The target was a bacterial cytotoxin, or possibly one domain of it. Its binding site combined a largely helical surface with a few strand residues, and the binder was an antibody Fv.

Target sequence: MRVARDPQFIREFTALPKTMQERATQKLALFLENPRHPSLRVKKMEGRGNVWEARITRDYRFTFEIIGDLCKLRRIGTHDILKRP

Starting design: VH: QVQLLQSGAELVRPGSSVKISCKASGYTFADYYMHWVKQRPGQGLEWIGQIYPLSGRTHYNGNFRDKATLTADKSSSTAYMHLSSLTSEDSAVYFCARLMLAPFSLDYWGQGTLVTVSA VL: DIQMTQSPASLSVSVGETVTITCRASENINGLLIWYQQKQGKSPQLLVYAASKLEDGVPSRFSGSGSGTQYSLKINSLQSEDFGSYYCQHGSFTSLTFGAGTKLEIK

Modelled complex:
């Protein structure tokens, strides 16, 4: 699986509190190694084509898009990112 | 406080092998990719490879595929690099470093381990 | 693979001068560019990530900029502790590439 990061994803990551950056790093690593891990709660977004979400914590998550063998990381932040995933 | 403590300097003969350790503390070792980097005297940095300690999955720079083997022991929070069939070209300082995955930056580095290959 | 072309290779400067080091990527890397400082005999240390974000504890006289294929590290009013080598870096999930480095020496 190849991985790409949208510029928006990087901006949102760098804006996270440092402790959340650490948590996000742990969850992203787990996602890349085992995207089916139950703690990630991966699910496809209704009506958004190939856009998916995964959980970091109760309050934080990230979105991604699957295009063939490419995983494109789109958004990271609170649940508010789901308004425009 | 994140720390990466590497094993001490090695003086070895050509054709032998060496195993370098990198003991992590201050974070959850298994959850972060660990990278290894080579630096020859007076030269730049060269990426060797990475390991995800939780799964043991590795990926190598092609130049090191037949030279380096990366392993990790989760119970001791220690990453290892084995270098085989040593030549003078392998004389270098070797660093371990932790990956912050999203920006893909190496945010904490070990102190380095000097390996000297001498007849 | 993406090549990182760093310039200059070395630079002799005096304390108080302003220095700019550049790094060019062989293709668009979308701001995913890292800068490290390595003082003589020490490990590299993270200075800048995401092209322009300073790591905690890095003095504000350092700044990173750039986009696309062209990136710069600027050091305003150089201090004696800033001498050493500087490396740019890009990486993706399974690959990591350093620039060749810039050695910053006291004039």
């Amino acid at each position: 699986m190849r991985v790409a990061r949208d510029p928006q994803f990087i901006r949102e990551f760098t804006a996270l509190p440092k402790t959340m950056q650490e948590r996000a790093t742990q969850k992203l690593a787990l996602f890349l190694e085992n995207p089916r891990h139950p703690s990630l709660r991966v699910k496809k977004m209704e009506g958004r084509g190939n856009v998916w979400e995964a959980r970091i914590t109760r309050d934080y998550r990230f979105t991604f898009e699957i295009i063939g063998d490419l995983c494109k990381l789109r958004r990271i932040g609170t649940h508010d990112i789901l308004k425009r995933p | 406080q994140v720390q990466l403590l590497q094993s001490g300097a090695e003086l070895v003969r050509p054709g032998s092998s060496v195993k370098i350790s990198c003991k992590a503390s201050g974070y959850t070792f298994a959850d972060y990719y660990m990278h290894w980097v080579k630096q020859r005297p007076g030269q730049g940095l060269e990426w060797i490879g990475q390991i995800y300690p939780l799964s043991g999955r590795t990926h190598y720079n092609g130049n090191f595929r037949d030279k380096a083997t990366l392993t990790a022991d989760k119970s001791s929070s220690t990453a290892y690099m084995h270098l085989s069939s040593l030549t003078s070209e392998d004389s270098a300082v070797y660093f371990c470093a932790r990956l912050m995955l999203a920006p893909f930056s190496l945010d904490y580095w070990g102190q380095g381990t000097l390996v000297t290959v001498s007849a | 693979d993406i090549q990182m072309t760093q310039s200059p290779a070395s630079l002799s400067v005096s304390v108080g001068e302003t220095v700019t080091i550049t790094c060019r990527a062989s293709e668009n890397i979308n701001g995913l560019l890292i800068w490290y400082q390595q003082k003589q005999g020490k490990s590299p240390q993270l200075l800048v990530y995401a092209a322009s974000k300073l790591e905690d504890g890095v003095p504000s006289r350092f700044s990173g900029s750039g986009s696309g294929t062209q990136y710069s590290l600027k050091i305003n009013s150089l201090q004696s502790e800033d001498f050493g080598s500087y490396y740019c870096q890009h990486g993706s999930f399974t690959s990591l590439t350093f620039g060749a480095g810039t050695k910053l020496e006291i004039k």

Heavy- and light-chain residues carry the prefixes H: and L:, target residues have none, and numbering is sequential along each chain. All structures and outcomes here were computed, not measured, and real binding may differ.

At the start, CDR-H3 lay against a hydrophobic patch comprising F13, L28, A29 and L32, with charged R5, K18, E22 and E33 around it.

## Variant 1

H:L101K with L:N30I, versus the starting design: predicted to be far weaker. H:L101 had nestled against L28, A29 and L32, while L:N30 only grazed P7. The variant could not be placed reliably on the target. Putting a charge in that hydrophobic patch was the likelier cause, though neither replacement was tested alone.

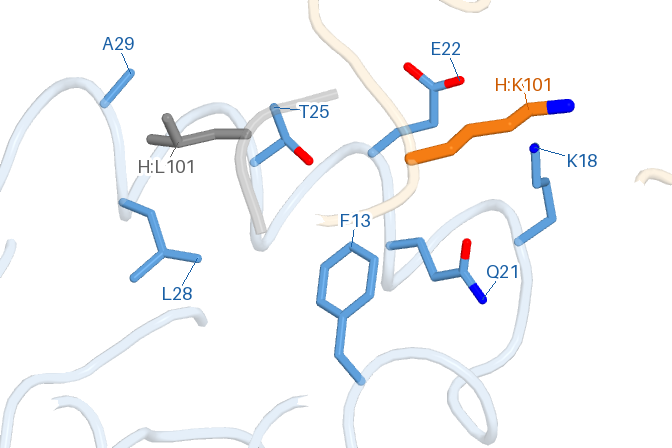
H:L101K overlaid on the earlier pose near F13, T25, L28 and A29, with the old side chain gray, the new one orange and target residues blue. In every panel, a dashed line is a polar contact in that particular model; the text counts only contacts that most of the models share.

## Variant 2

The H:Y32F variant should, by prediction, bind more tightly than the starting design, and it became the current lead. Tyrosine had hydrogen-bonded to E22's side chain and backbone. Phenylalanine gave up both bonds but rested against E22, T25 and Q26, suggesting that the ring mattered more than its hydroxyl. An unfavorable approach between H:D107 and E22, both acidic, also disappeared.

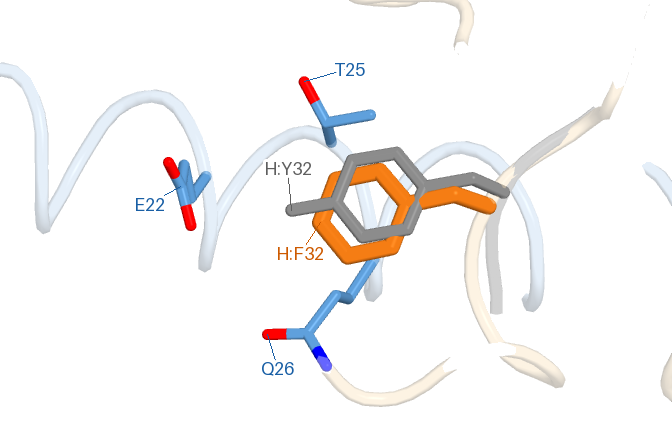
H:Y32F beside E22, T25 and Q26.

## Variant 3

H:Y33K with H:L99Y was expected to leave the binder much less able to bind. H:Y33 had touched A29 and hydrogen-bonded to E33, but lysine found no stable partner. H:99 skimmed T25 either way. Elsewhere, H:M100 lost F13, H:L101 lost L32 and L:G91 lost its bond to R5, so the bulky new tyrosine may have displaced CDR-H3.

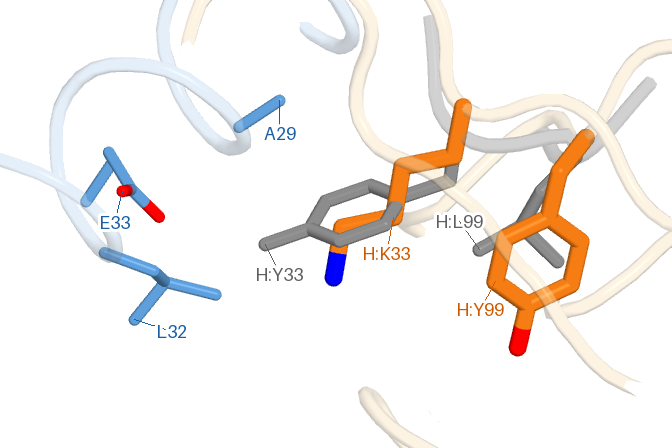
H:Y33K and H:L99Y with A29, L32 and E33.

## Variant 4

With H:F104Q and L:L32A, the modelled binder engaged the target more strongly than the current lead, and both replacements were kept. H:104 remained marginal to R5, while shortening L:32 gave up most of its contact with R5 and I10. In exchange, H:A102 reached F9, L:N30 reached P7 and L:F93 reached A4. Removing bulk perhaps let the loops settle closer.

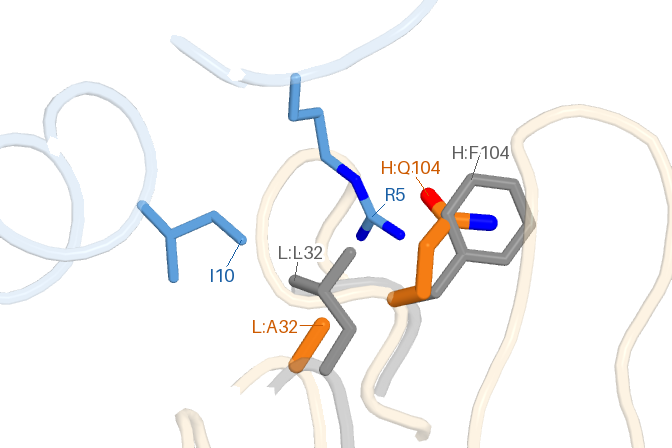
L:L32A and H:F104Q near R5 and I10.

## Variant 5

H:Y33R, H:Y52F, H:R57Y and L:F93L together sharply weakened predicted affinity. The new arginine formed a salt bridge with E33, and H:52 and H:57 kept their packing. However, leucine at L:93 retained only V3 and R5, losing A4, L32 and L73, and H:A102 left F9. A new salt bridge was not enough to rescue this combination.

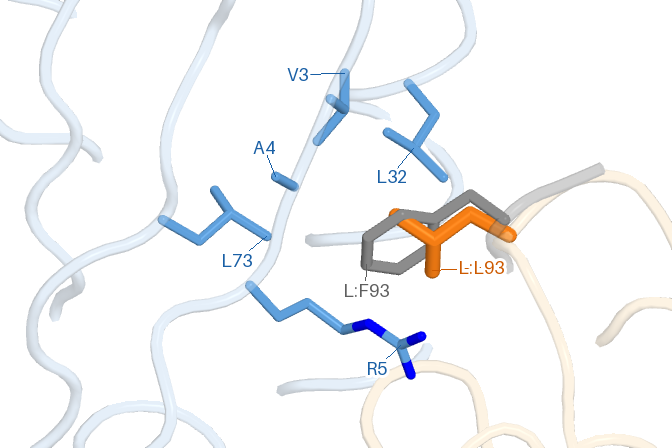
L:F93L among V3, A4, R5, L32 and L73.

## Variant 6

L:D56I with L:F93Y came out as a loss in computed affinity. Isoleucine leaned on K18, which aspartate had hardly reached, but tyrosine lost A4 and L73. Its hydroxyl may have suited that mostly nonpolar corner poorly.

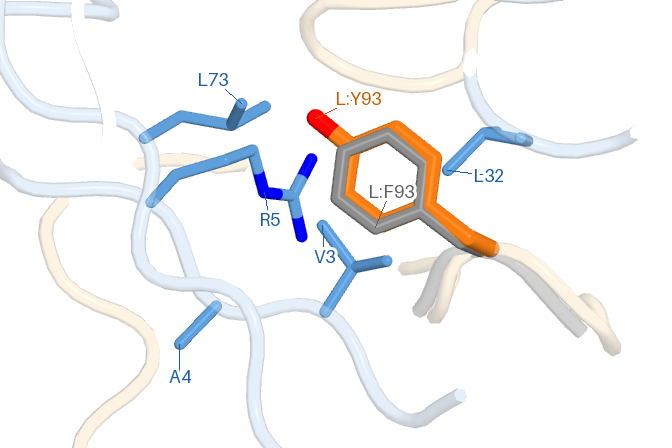
L:F93Y with V3, A4, R5, L32 and L73.

## Variant 7

H:R57K, L:D56E, L:H90D and L:G91Y, versus the current lead: much weaker in the prediction. Lysine still lay against E33, while L:56 and L:90 lost their faint contacts with K18 and R5. Both backbone hydrogen bonds to R5, from L:91 and H:A102, vanished. A large ring in place of glycine may have crowded that spot.

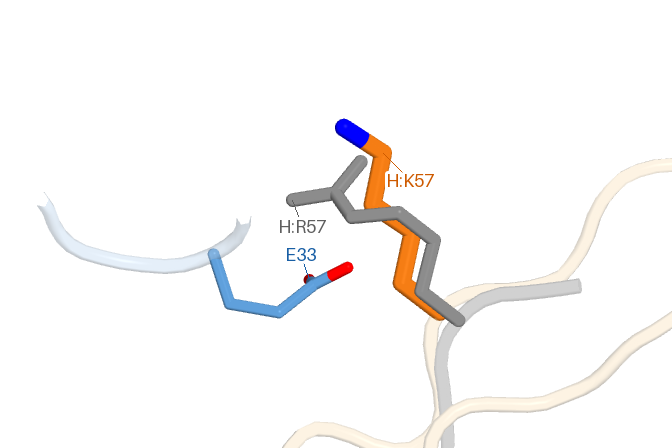
H:R57K next to E33.

## Variant 8

The variant combining H:D31L, H:F32L, H:R57K and L:G91Y was expected to bind far less tightly than the current lead. H:31 lost its hydrogen bond to Q26, H:32 lost E22, and L:F93 lost A4 and L73. Lysine again touched E33. This time L:Y91 kept the backbone bond to R5, so breaking that bond could not explain both variants.

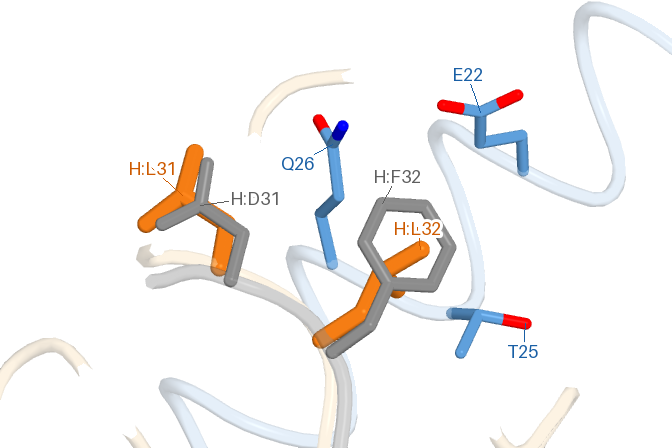
H:F32L and H:D31L beside E22, T25 and Q26.

## Variant 9

H:Y33I with L:Y49E was predicted to leave the binder about as able to bind, and the current lead stayed. Isoleucine lost A29 and E33, while glutamate touched T14 as tyrosine had. New contacts from H:S55 to E33 and from L:K53 to the T14 backbone may have compensated. Evidently H:Y33 was dispensable in this setting.

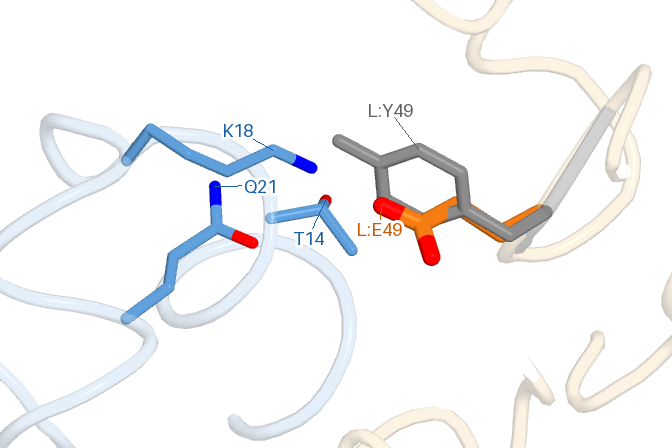
L:Y49E near T14, K18 and Q21.

## Variant 10

Carrying H:S55G and L:F93W, the binder engaged the target less strongly in the model than the current lead did. Glycine removed serine's hydrogen bond to E33. Tryptophan lost A4 but kept the other partners and bonded to the V3 backbone. Either the missing hydroxyl or the larger ring could have been responsible.

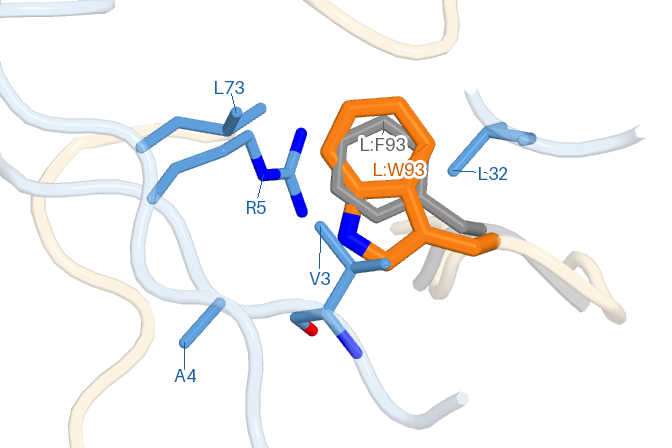
L:F93W with V3, A4, R5, L32 and L73.

## Variant 11

H:T28Q, H:L99V, H:P103T and L:N30D together improved predicted affinity, and all four entered the current lead. Each position kept its earlier contact: H:28 faintly with Q26, H:99 faintly with T25, H:103 with F13 and L:30 with P7. H:S55 gained packing on E33, but H:Y33 lost its bond there and H:M100 left F13. These contacts did not explain the gain.

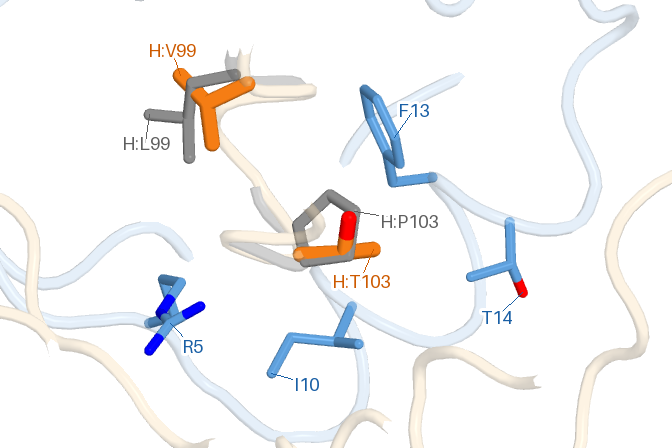
H:P103T and H:L99V with R5, I10, F13 and T14.

## Variant 12

H:S55T gave essentially no change in computed affinity and was not adopted. Threonine preserved serine's hydrogen bond and packing with E33, so its extra methyl apparently made little difference.

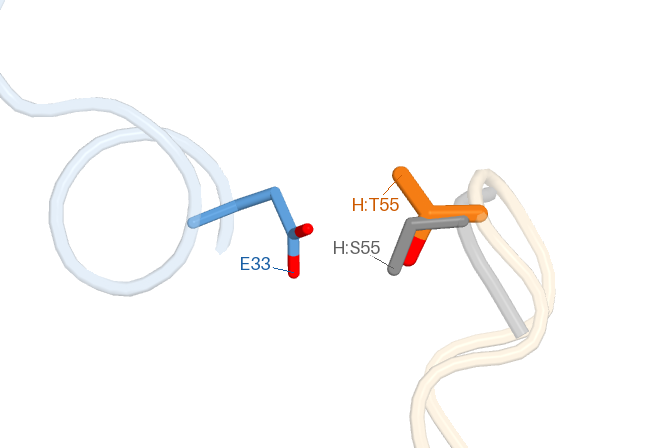
H:S55T next to E33.

## Variant 13

H:Y52H, H:R57K, L:K53N and L:G91R, versus the current lead: far weaker, as modelled. Previously, H:Y52 had covered A29 and E33, H:R57 had paired with E33, L:K53 had brushed T14 and L:G91 had bonded to R5. No trustworthy pose emerged afterward. An arginine beside R5 could have added repulsion to crowding, but that remained a guess.

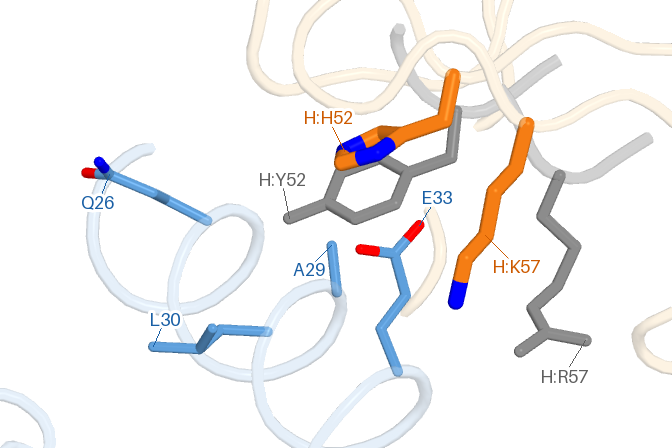
H:Y52H and H:R57K near Q26, A29, L30 and E33.

## Variant 14

The H:L101V and L:H90D variant should bind less tightly than the current lead, according to the prediction. Valine still reached L28, A29 and L32 but lost both the packing and the backbone bond with T25. L:90 drifted from R5, L:F93 from L32 and L:D30 from P7. The shorter side chain probably filled the patch less well, although L:H90D may have contributed.

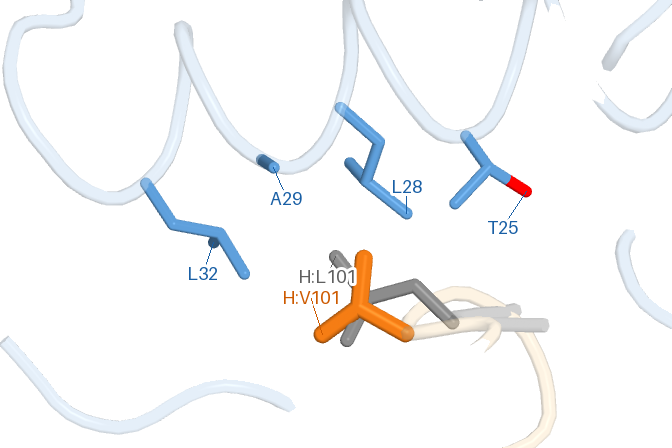
H:L101V against T25, L28, A29 and L32.

## Variant 15

H:Q104D, L:A32T, L:Y49T and L:F93L were expected to leave binding roughly unchanged, so the current lead stood. Aspartate formed a salt bridge with R5, and L:T32 reached I10. Meanwhile, L:T49 only brushed T14, L:L93 lost L32 and L73, and H:L101 lost T25. Gains and losses plausibly cancelled.

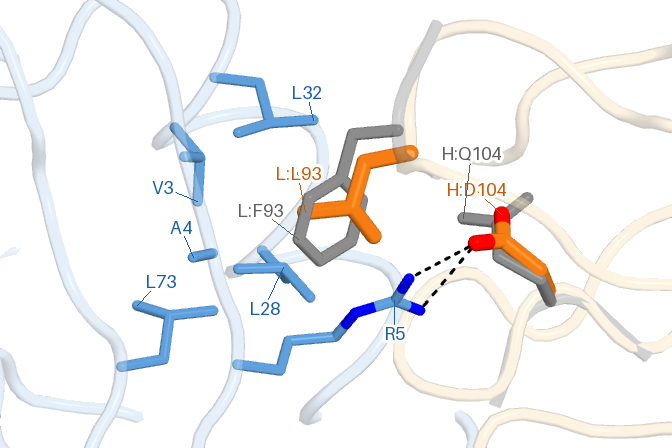
L:F93L and H:Q104D with V3, A4, R5, L28, L32 and L73.

## The final design

Variant 11 was the best overall, with a confidently modelled interface and far stronger predicted binding than the start. It carried H:T28Q, H:Y32F, H:L99V, H:P103T, H:F104Q, L:N30D and L:L32A.

Final sequence: VH: QVQLLQSGAELVRPGSSVKISCKASGYQFADFYMHWVKQRPGQGLEWIGQIYPLSGRTHYNGNFRDKATLTADKSSSTAYMHLSSLTSEDSAVYFCARVMLATQSLDYWGQGTLVTVSA VL: DIQMTQSPASLSVSVGETVTITCRASENIDGALIWYQQKQGKSPQLLVYAASKLEDGVPSRFSGSGSGTQYSLKINSLQSEDFGSYYCQHGSFTSLTFGAGTKLEIK

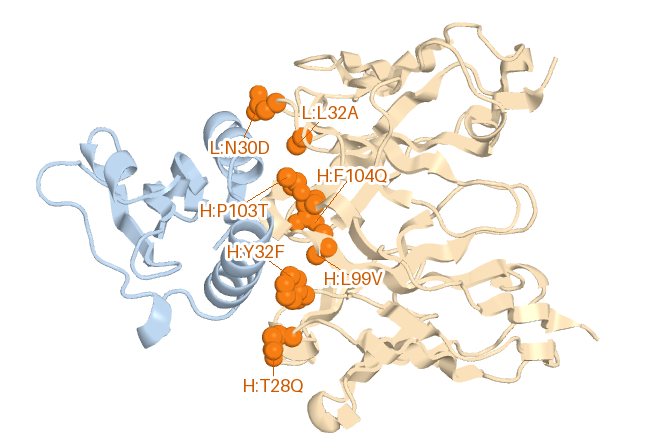
The final complex, with the target pale blue, the binder pale orange and side chains that differ from the start as orange spheres.

The predictions favored a hydrophobic center: leucine at H:101 against T25, L28, A29 and L32, alanine at H:102 against F9 and F13, and phenylalanine at L:93 against V3, L32 and L73. Phenylalanine over tyrosine at H:32 was the only gain traced to a single replacement.

Around that center, the favored design offered complementary polar groups: H:R98 for E22, L:E55 for K18, H:D31 for Q26, and H:R57 plus a small hydroxyl side chain at H:55 for E33. R5 was held by the backbones of H:A102 and L:G91, and less bulk at the nearby H:104 and L:32 was favored as a pair.

The predictions argued against lysine or valine at H:101, basic residues at H:33 and larger rings at L:93, though all were tested alongside other replacements. Large side chains at L:91 always came with H:R57K, so the cautious choice was to keep both glycine and arginine.